# Fitting a nanobody to an anti-sigma factor antagonist

A glutamate projects from a helix of our target, an anti-sigma factor antagonist from Fibrobacterota, and meets residues from both CDR1 and CDR3 of a nanobody. Every structure and outcome here is computed, so binding is a model's prediction and never a measurement.

Target sequence: MNENPEILTIEQIENYPAARLLRFVGDLDSTNAEATSNRILALLNDNVKTLVADFAKLRYINSTGLGALLFVNKKVKEIGGVFKVANGNENVLEIIEIIGADQLLEIYASLEDALRTLN

Starting nanobody: QVQLQESGGGLVQPGGSLRLSCAASGFTFSERYMYWVRQAPEKGLEWVSTISGDEGDTYYADSVKGRFTVSRDNAKNTLYLQMNSLKPEDAAQYYCAKGILIYPTPYFSYRGQGTQVTVSS

Co-folded model of the target and the binder:
Amino acid sequence: MNENPEILTIEQIENYPAARLLRFVGDLDSTNAEATSNRILALLNDNVKTLVADFAKLRYINSTGLGALLFVNKKVKEIGGVFKVANGNENVLEIIEIIGADQLLEIYASLEDALRTLN
Amino acid sequence: QVQLQESGGGLVQPGGSLRLSCAASGFTFSERYMYWVRQAPEKGLEWVSTISGDEGDTYYADSVKGRFTVSRDNAKNTLYLQMNSLKPEDAAQYYCAKGILIYPTPYFSYRGQGTQVTVSS
């Protein structure tokens, strides 16, 4: 399957060198969840502990994909960091609610809202 | 099928108190964040308060901090809002809601029919 190999694009955030912006595109599911989580976890170190996930182009996520993000959240918290998510569409937010992931994740209505919380 | 039924509204004088209740069914109440929201005539929904499933976390809009207290009884599947020191600007239809915690404004997937709070001045 060769439809879209780049589910995730990683960017630096201007004025926040300890943070990374994670732009999601397409679907996050069992076909790409493990590889995606491994790419995200490889970003973390003593100088990079803040992750901001932008779901603006994430069309769909299933329980496996969400589980991978919850695993990332857990690992980020273990090193004293923070994992923020923003721009979820109605379908993504409904899955988050059904699974109960909103009890574990910091969720923002927009990327601007999430970025405003960075120090 | 999710059902939320609010009660406890009424007419109160400024400075008075009311306690709202919300009976919930059709989902695992104790595992979900619950919300109070309100709507004054011809205005949008305003978030009022949030409480986590285990009651460990409570949150309030700045306009009600120190005056309102959210609580829940998970054995009775009931959400409460204790409203003290009521002001005319608190007059609204109050709704119990189910949804997810999103900053700055939660996403509400379901709400009840509401209960009216009127503050006479």
């Amino acid at each position: 399957m060769n439809e879209n190999p780049e589910i995730l694009t990683i960017e630096q955030i201007e004025n926040y060198p300890a943070a990374r912006l994670l732009r999601f595109v397409g679907d996050l599911d069992s076909t790409n969840a493990e590889a995606t989580s491994n790419r995200i976890l490889a970003l973390l170190n003593d100088n990079v502990k803040t992750l901001v996930a932008d779901f603006a182009k994430l069309r769909y996520i299933n329980s496996t994909g969400l589980g991978a993000l919850l695993f990332v959240n857990k690992k980020v918290k273990e090193i004293g960091g923070v994992f923020k998510v923003a721009n979820g569409n109605e379908n993504v937010l409904e899955i988050i609610e059904i699974i109960g992931a909103d009890q574990l994740l910091e969720i923002y209505a927009s990327l601007e809202d999430a970025l405003r919380t960075l120090n | 099928q999710v059902q939320l039924q609010e009660s406890g509204g009424g007419l109160v004088q400024p400075g008075g108190s009311l306690r709202l209740s919300c009976a919930a069914s059709g989902f695992t109440f104790s595992e979900r964040y619950m919300y109070w929201v309100r709507q004054a005539p011809e205005k949008g929904l305003e978030w009022v308060s949030t409480i986590s499933g285990d009651e460990g976390d409570t949150y309030y809009a700045d306009s009600v901090k120190g005056r309102f207290t959210v609580s829940r009884d998970n054995a009775k599947n009931t959400l409460y809002l204790q409203m003290n020191s009521l002001k005319p600007e608190d007059a609204a239809q109050y709704y119990c809601a189910k949804g997810i915690l999103i900053y700055p404004t939660p996403y509400f997937s379901y709400r009840g029919q509401g209960t009216q709070v009127t503050v006479s001045s």

Numbering runs sequentially along each chain, without an antibody scheme. The glutamate is target E97, which forms a salt bridge with binder K98. All edits are in the binder, and each candidate is compared with the reference, the best design so far.

## CDR3 along the helices and loop

Problem: CDR3's L101 only grazes target D102 and I107. What does L101N do?

Solution: It scores above the starting design and becomes the reference. N101 makes a backbone hydrogen bond to target D102, while binder R32 trades its salt bridge with that aspartate for a hydrogen bond to target I98's backbone. A polar residue probably suits this acidic neighbour better than leucine.

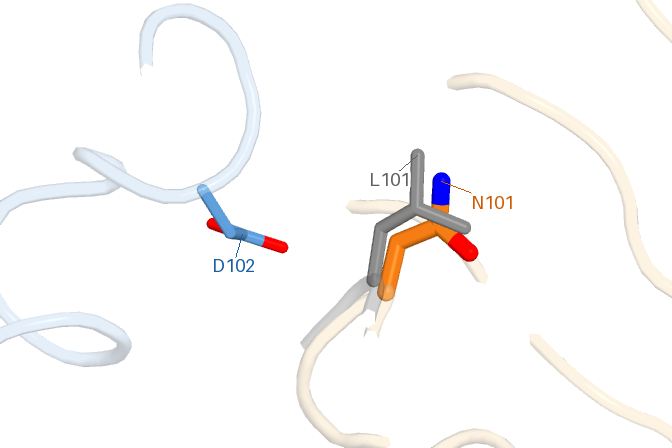
L101N beside target D102, with the old side chain gray, the new one orange and the target's residues blue. Dashes in these pictures mark polar contacts in a single prediction; the description keeps to bonds found in a majority of the models.

Problem: CDR3's Y103 pairs backbone to backbone with target I107 and A109, and rests against target Y108 and D113. How does Y103E fare?

Solution: It scores far below the reference, with no reliable placement on the target. Glutamate presumably sacrifices the ring's packing and brings negative charge near target D113.

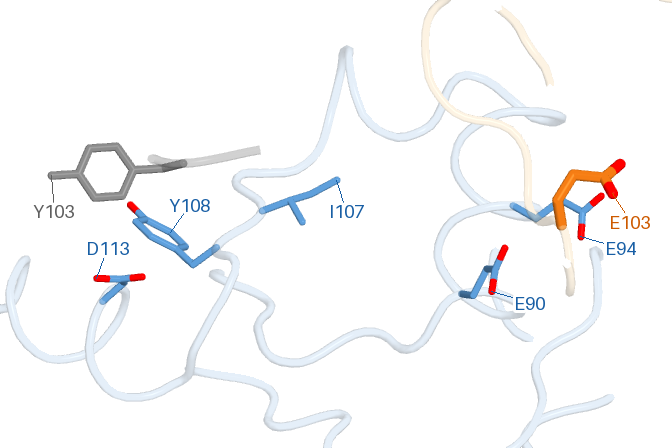
Y103E laid onto the earlier pose, with target I107, Y108 and D113.

Problem: CDR3's S109 hydrogen-bonds to target E97. What happens when S109T adds a methyl group?

Solution: This is a predicted loss. Threonine keeps the bond and adds packing against the glutamate, so the contacts do not explain the drop.

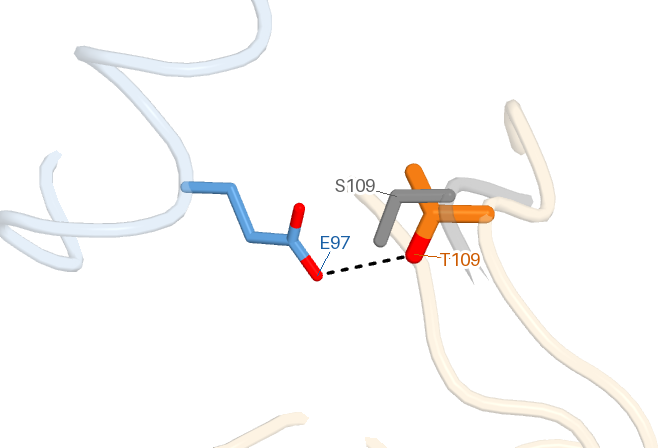
S109T beside target E97.

Problem: CDR3's P104 lightly brushes target A109 and D113. What follows from P104K?

Solution: A large predicted loss follows, and the binder's position becomes uncertain. Proline restricts the backbone, so it may hold neighbouring Y103 in place despite touching little itself.

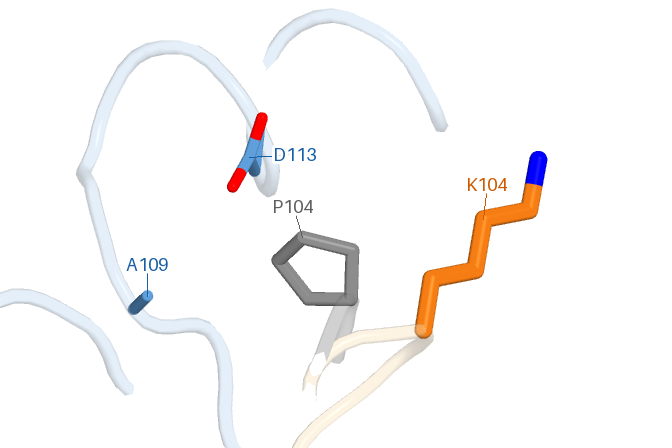
P104K near target A109 and D113.

Problem: In CDR3, N101's backbone bonds to target D102, and Y107 leans on target L93. How do N101R and Y107R fare together?

Solution: They score about level with the reference, which stays. R101 adds packing on target D102 and hydrogen bonds to the backbones of target D102 and L105. R107 retains target L93 and forms a salt bridge with target E90. Extra contacts need not improve a prediction.

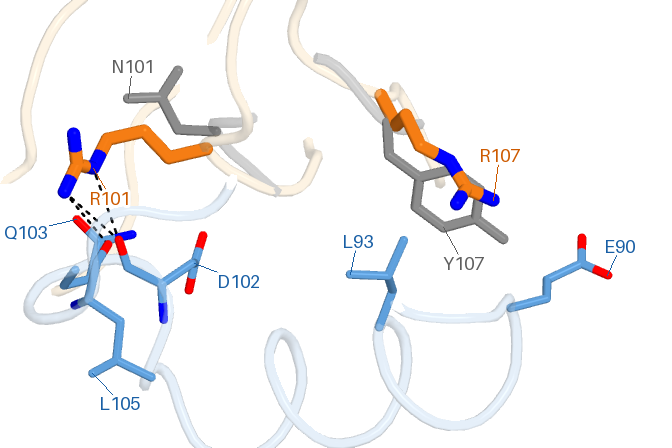
N101R and Y107R with target E90, L93, D102 and L105.

## The CDR2 and CDR1 flank

Problem: CDR2's S52 has no lasting contact with the target. Does S52N matter?

Solution: The prediction hardly moves, and the reference stands. Asparagine finds no steady partner either, which probably explains the tie.

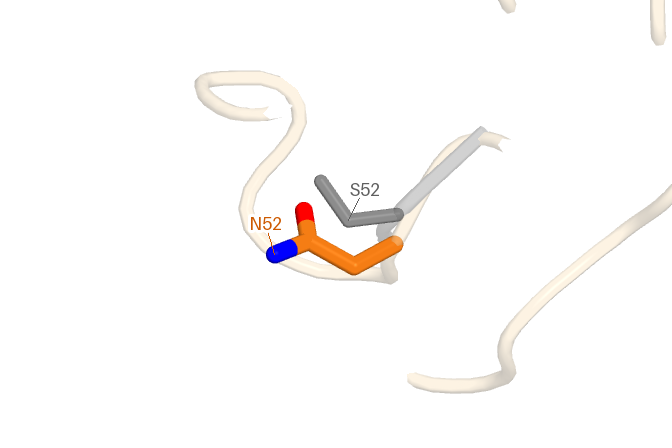
S52N, with no target residue close enough to draw.

Problem: CDR1's R32 hydrogen-bonds to the backbones of target E97 and I98. What comes of R32N?

Solution: It roughly ties and is not kept. N32 merely skims target E97 and Q103, but binder Y33 gains packing on target D102, and binder G53's backbone bonds to target Q103. These may offset the lost bonds.

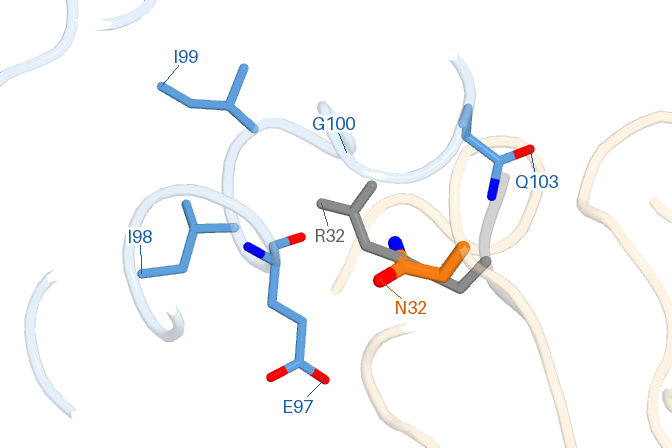
R32N with target E97, I98 and Q103.

## CDR3 and the end of CDR1

Problem: Binder Y107 lies against target L93. What should we expect from Y107N?

Solution: The candidate falls far below the reference and has no dependable pose. Asparagine is probably too short and polar to cover the leucine.

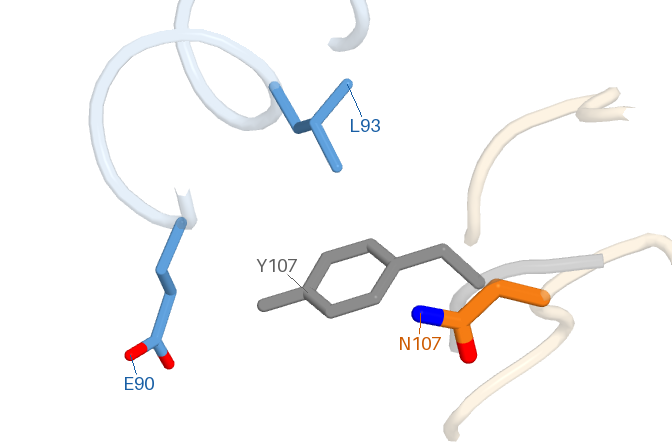
Y107N near target E90 and L93.

Problem: Take the same tyrosine on target L93. What about Y107R alone?

Solution: A predicted gain makes this the reference. R107 keeps the leucine contact and forms a salt bridge with target E90, while binder I100 shifts its packing from target E97 to target I96 and I107. Arginine's long stem likely stands in for the ring while its tip complements the acidic helix. By inference, N101R cancels this benefit in the earlier pair.

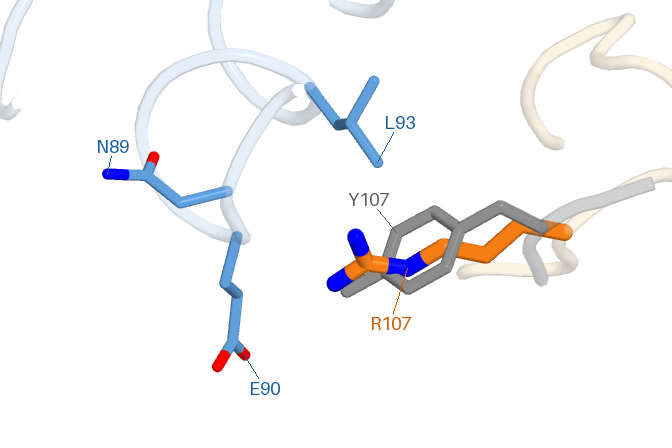
Y107R with target N89, E90 and L93.

Problem: CDR1's Y35 makes no steady target contact. What does Y35D change?

Solution: The predicted loss is large, and no trustworthy complex emerges. The tyrosine may support the binder's own loops, or the added charge may be unwelcome near an acidic site.

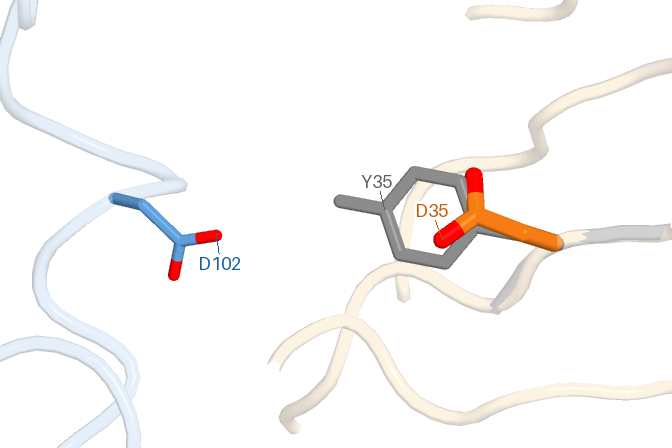
Y35D laid onto the earlier pose, with target D102.

Problem: In CDR3, G99's backbone bonds to target E97, while Y103 pairs with the target loop and packs against its Y108 and nearby D113. What do G99R and Y103M do together?

Solution: They score far below the reference, leaving the pose unresolved. Crowding at the glycine or loss of the ring could be responsible, and this candidate cannot separate them.

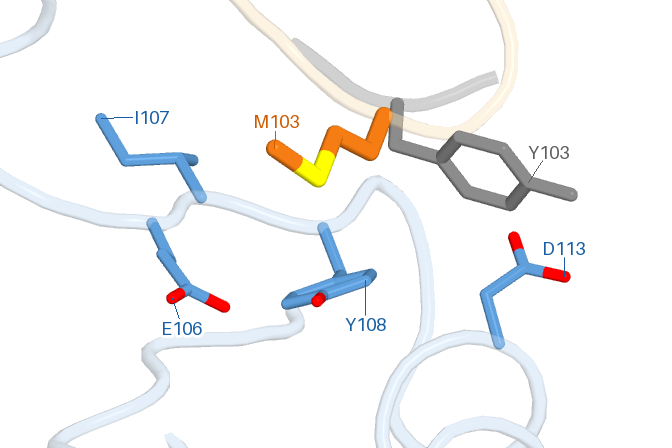
Y103M with target E106, I107, Y108 and D113.

Problem: Binder Y103 still bonds to target I107 and A109. How does Y103E fare with binder R107 present?

Solution: Again there is a large predicted loss and no reliable placement. Glutamate has the same backbone groups, so the side chain seems necessary to support the pairing.

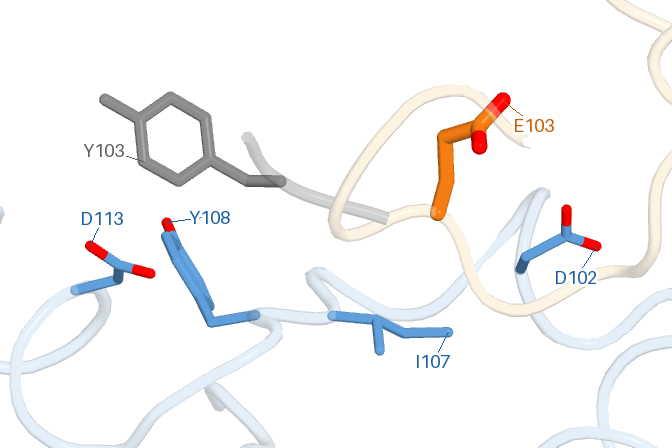
Y103E overlaid on the earlier pose, with target D102, I107, Y108 and D113.

Problem: Binder G99 and S109 both hydrogen-bond to target E97. What is the effect of G99L with S109R?

Solution: The pair scores below the reference. R109 forms salt bridges with target E90 and E97, but L99 loses the backbone bond and only brushes target D102. Binder Y33 also lets go of target D102 and Q103. The added bulk may displace the loops, costing more than the charges return.

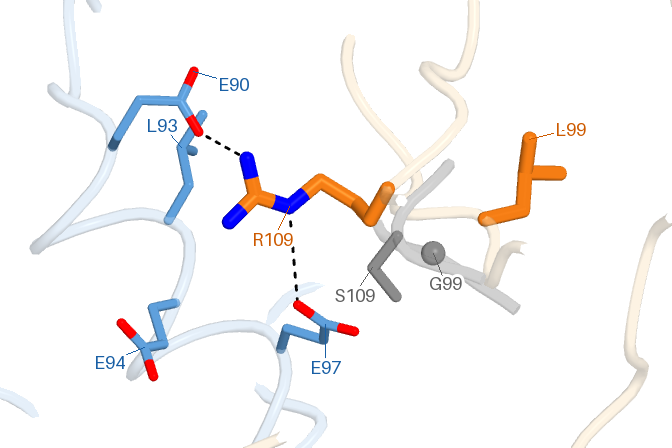
S109R and G99L with target E90, L93, E94 and E97.

## Across the three binding loops

Problem: CDR1's E31 grazes target G100 and Q103. In CDR2, S52 grazes target Q103 and T58 has no steady contact, while CDR3's S109 bonds to target E97. What do E31N, S52N, T58I and S109T do together?

Solution: They score above the reference, and all are carried forward. N31 hydrogen-bonds to the backbones of target I98 and I99, packs against target G100, and bonds through its own backbone to target Q103. T109 adds packing on target E97, while N52 and I58 gain nothing. Removing an acid may help, but no edit can be credited individually.

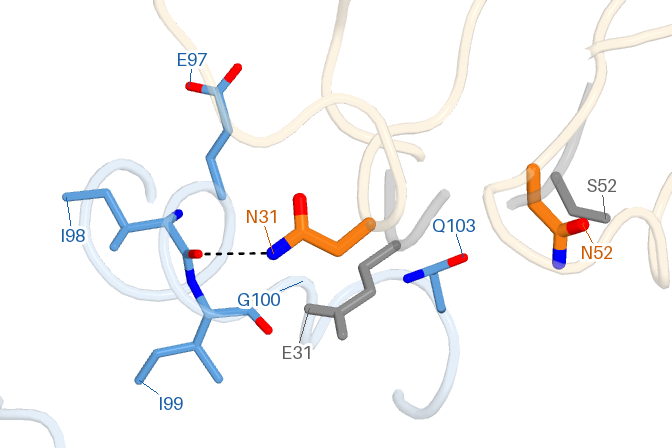
E31N and S52N with target I98, I99, G100 and Q103.

Problem: In this reference, binder Y103 keeps its backbone pairing and its packing on target Y108 and D113. Where does Y103E land now?

Solution: It lands far below, once more without a credible pose. The changes elsewhere apparently cannot make up for replacing this ring with an acid.

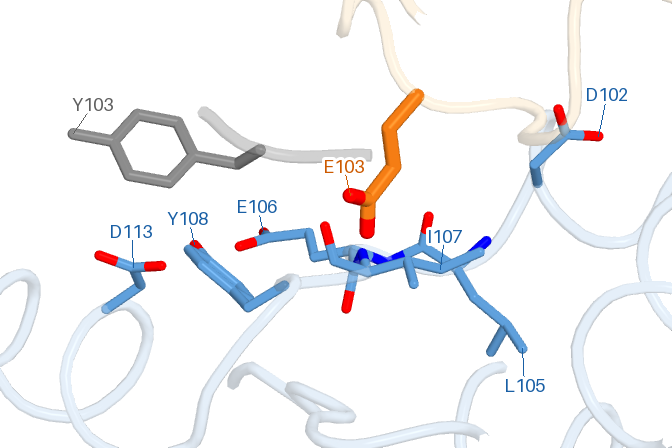
Y103E placed on the earlier pose, with target E106, I107, Y108 and D113.

Problem: CDR2's D54 scarcely reaches target Q103. What does D54N bring?

Solution: The prediction is essentially unchanged, and the reference stays. N54 gains a backbone hydrogen bond to target Q103 as binder N31 loses its own, plausibly an even exchange.

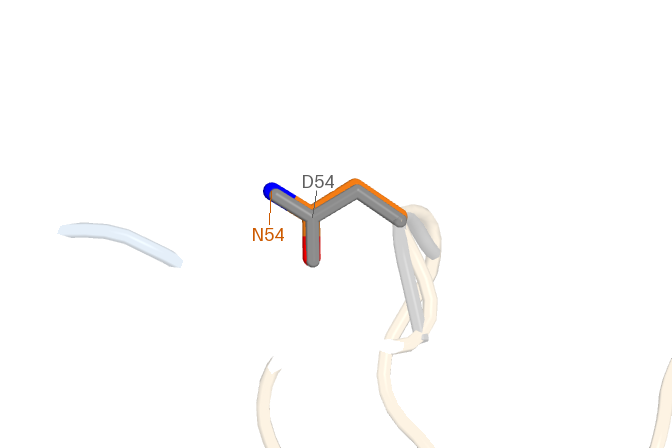
D54N, with no target residue near enough to be drawn.

Problem: CDR1's R32 now packs against target E97, bonds to its backbone, and forms salt bridges with it and target D102. CDR2's E55 has no steady contact. How do R32S and E55G fare?

Solution: They bring a predicted gain and give us a new reference. S32 only brushes target Q103, G55 finds no partner, and binder N31 loses its packing on target G100. The contacts do not explain the gain, and neither edit is tested alone.

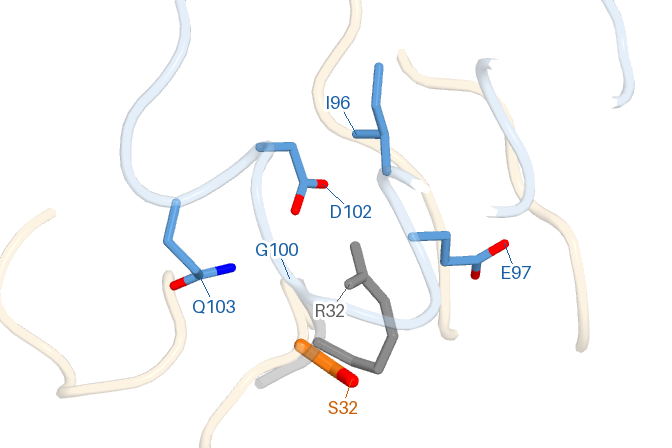
R32S with target E97, G100, D102 and Q103.

Problem: CDR3's I102 nestles among target L93, I107, Y108 and A109. What happens with I102Y?

Solution: It scores far below the reference. Tyrosine keeps the other contacts but loses target Y108, and binder N101 stops packing against target D102. The space probably fits a compact, branched side chain better than a long ring.

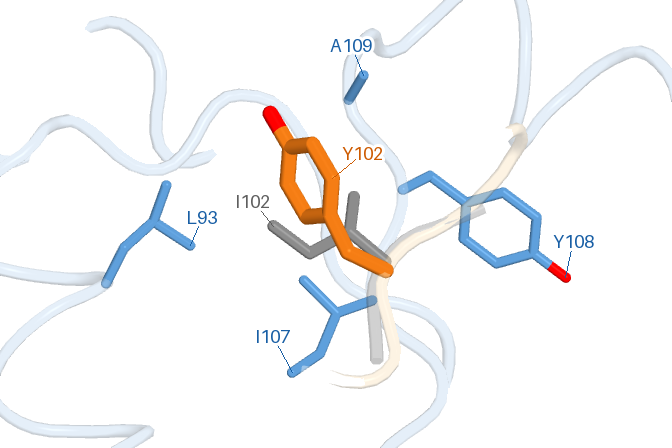
I102Y among target L93, I107, Y108 and A109.

Problem: In CDR3, P104 skims target A109 and D113, and R107 rests on target L93. What results from P104G with R107L?

Solution: The result is a large predicted loss, with no convincing placement. Glycine may loosen the loop, and leucine gives up arginine's reach and charge. Either could contribute.

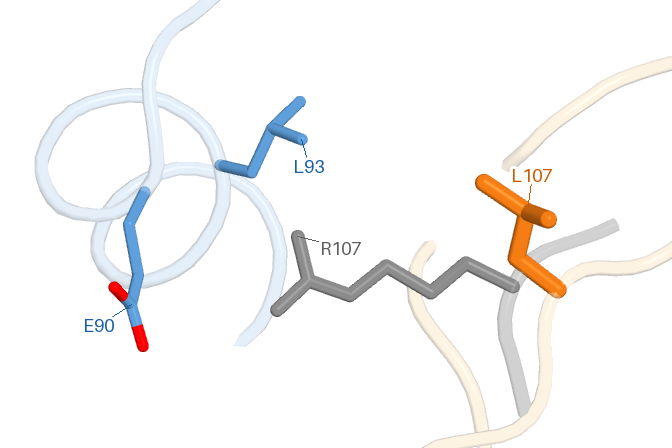
R107L laid onto the earlier pose, with target E90 and L93.

## The whole interface

The best design is the reference reached with R32S and E55G, which also carries E31N, S52N, T58I, L101N, Y107R and S109T. It scores far above the start, and its predicted interface is moderately confident.

Final nanobody: QVQLQESGGGLVQPGGSLRLSCAASGFTFSNSYMYWVRQAPEKGLEWVSTINGDGGDIYYADSVKGRFTVSRDNAKNTLYLQMNSLKPEDAAQYYCAKGINIYPTPRFTYRGQGTQVTVSS

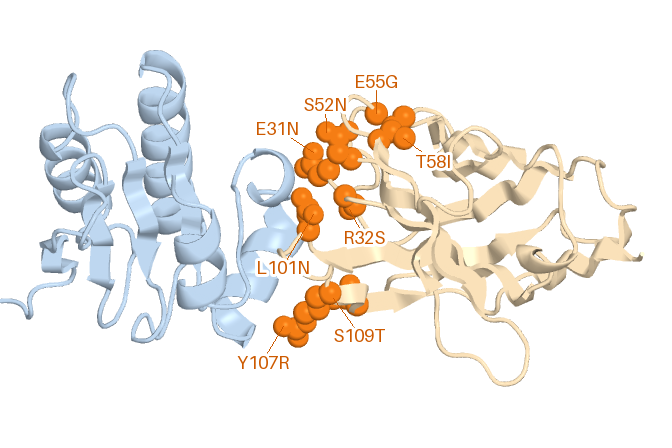
The final complex, with the target pale blue, the binder pale orange and side chains that differ from the start as orange spheres.

What does this target want from a binder? The predictions favor an interface carried by CDR3. Binder I100 and a compact, hydrophobic I102 cover target L93, aromatic Y103 pairs with the target loop at I107 and A109, and P104 probably holds their shape. Binder position 101 does best with a small polar asparagine, and position 107 with an arginine long enough to lie on target L93, although its salt bridge to target E90 does not persist in the final model.

Around that core, binder K98 and a hydroxyl side chain at 109 engage target E97, while binder N31, Y33 and G53 gather around target Q103. Binder position 32 need not be arginine, and positions 52 and 54 tolerate asparagine.

The predictions disfavor acids at binder positions 35 and 103, tyrosine at 102, lysine at 104 and asparagine at 107. They also lean toward keeping G99, though its bulky replacements appear only alongside other edits. Above all, they favor preserving the fit of CDR3 over simply adding hydrogen bonds or salt bridges.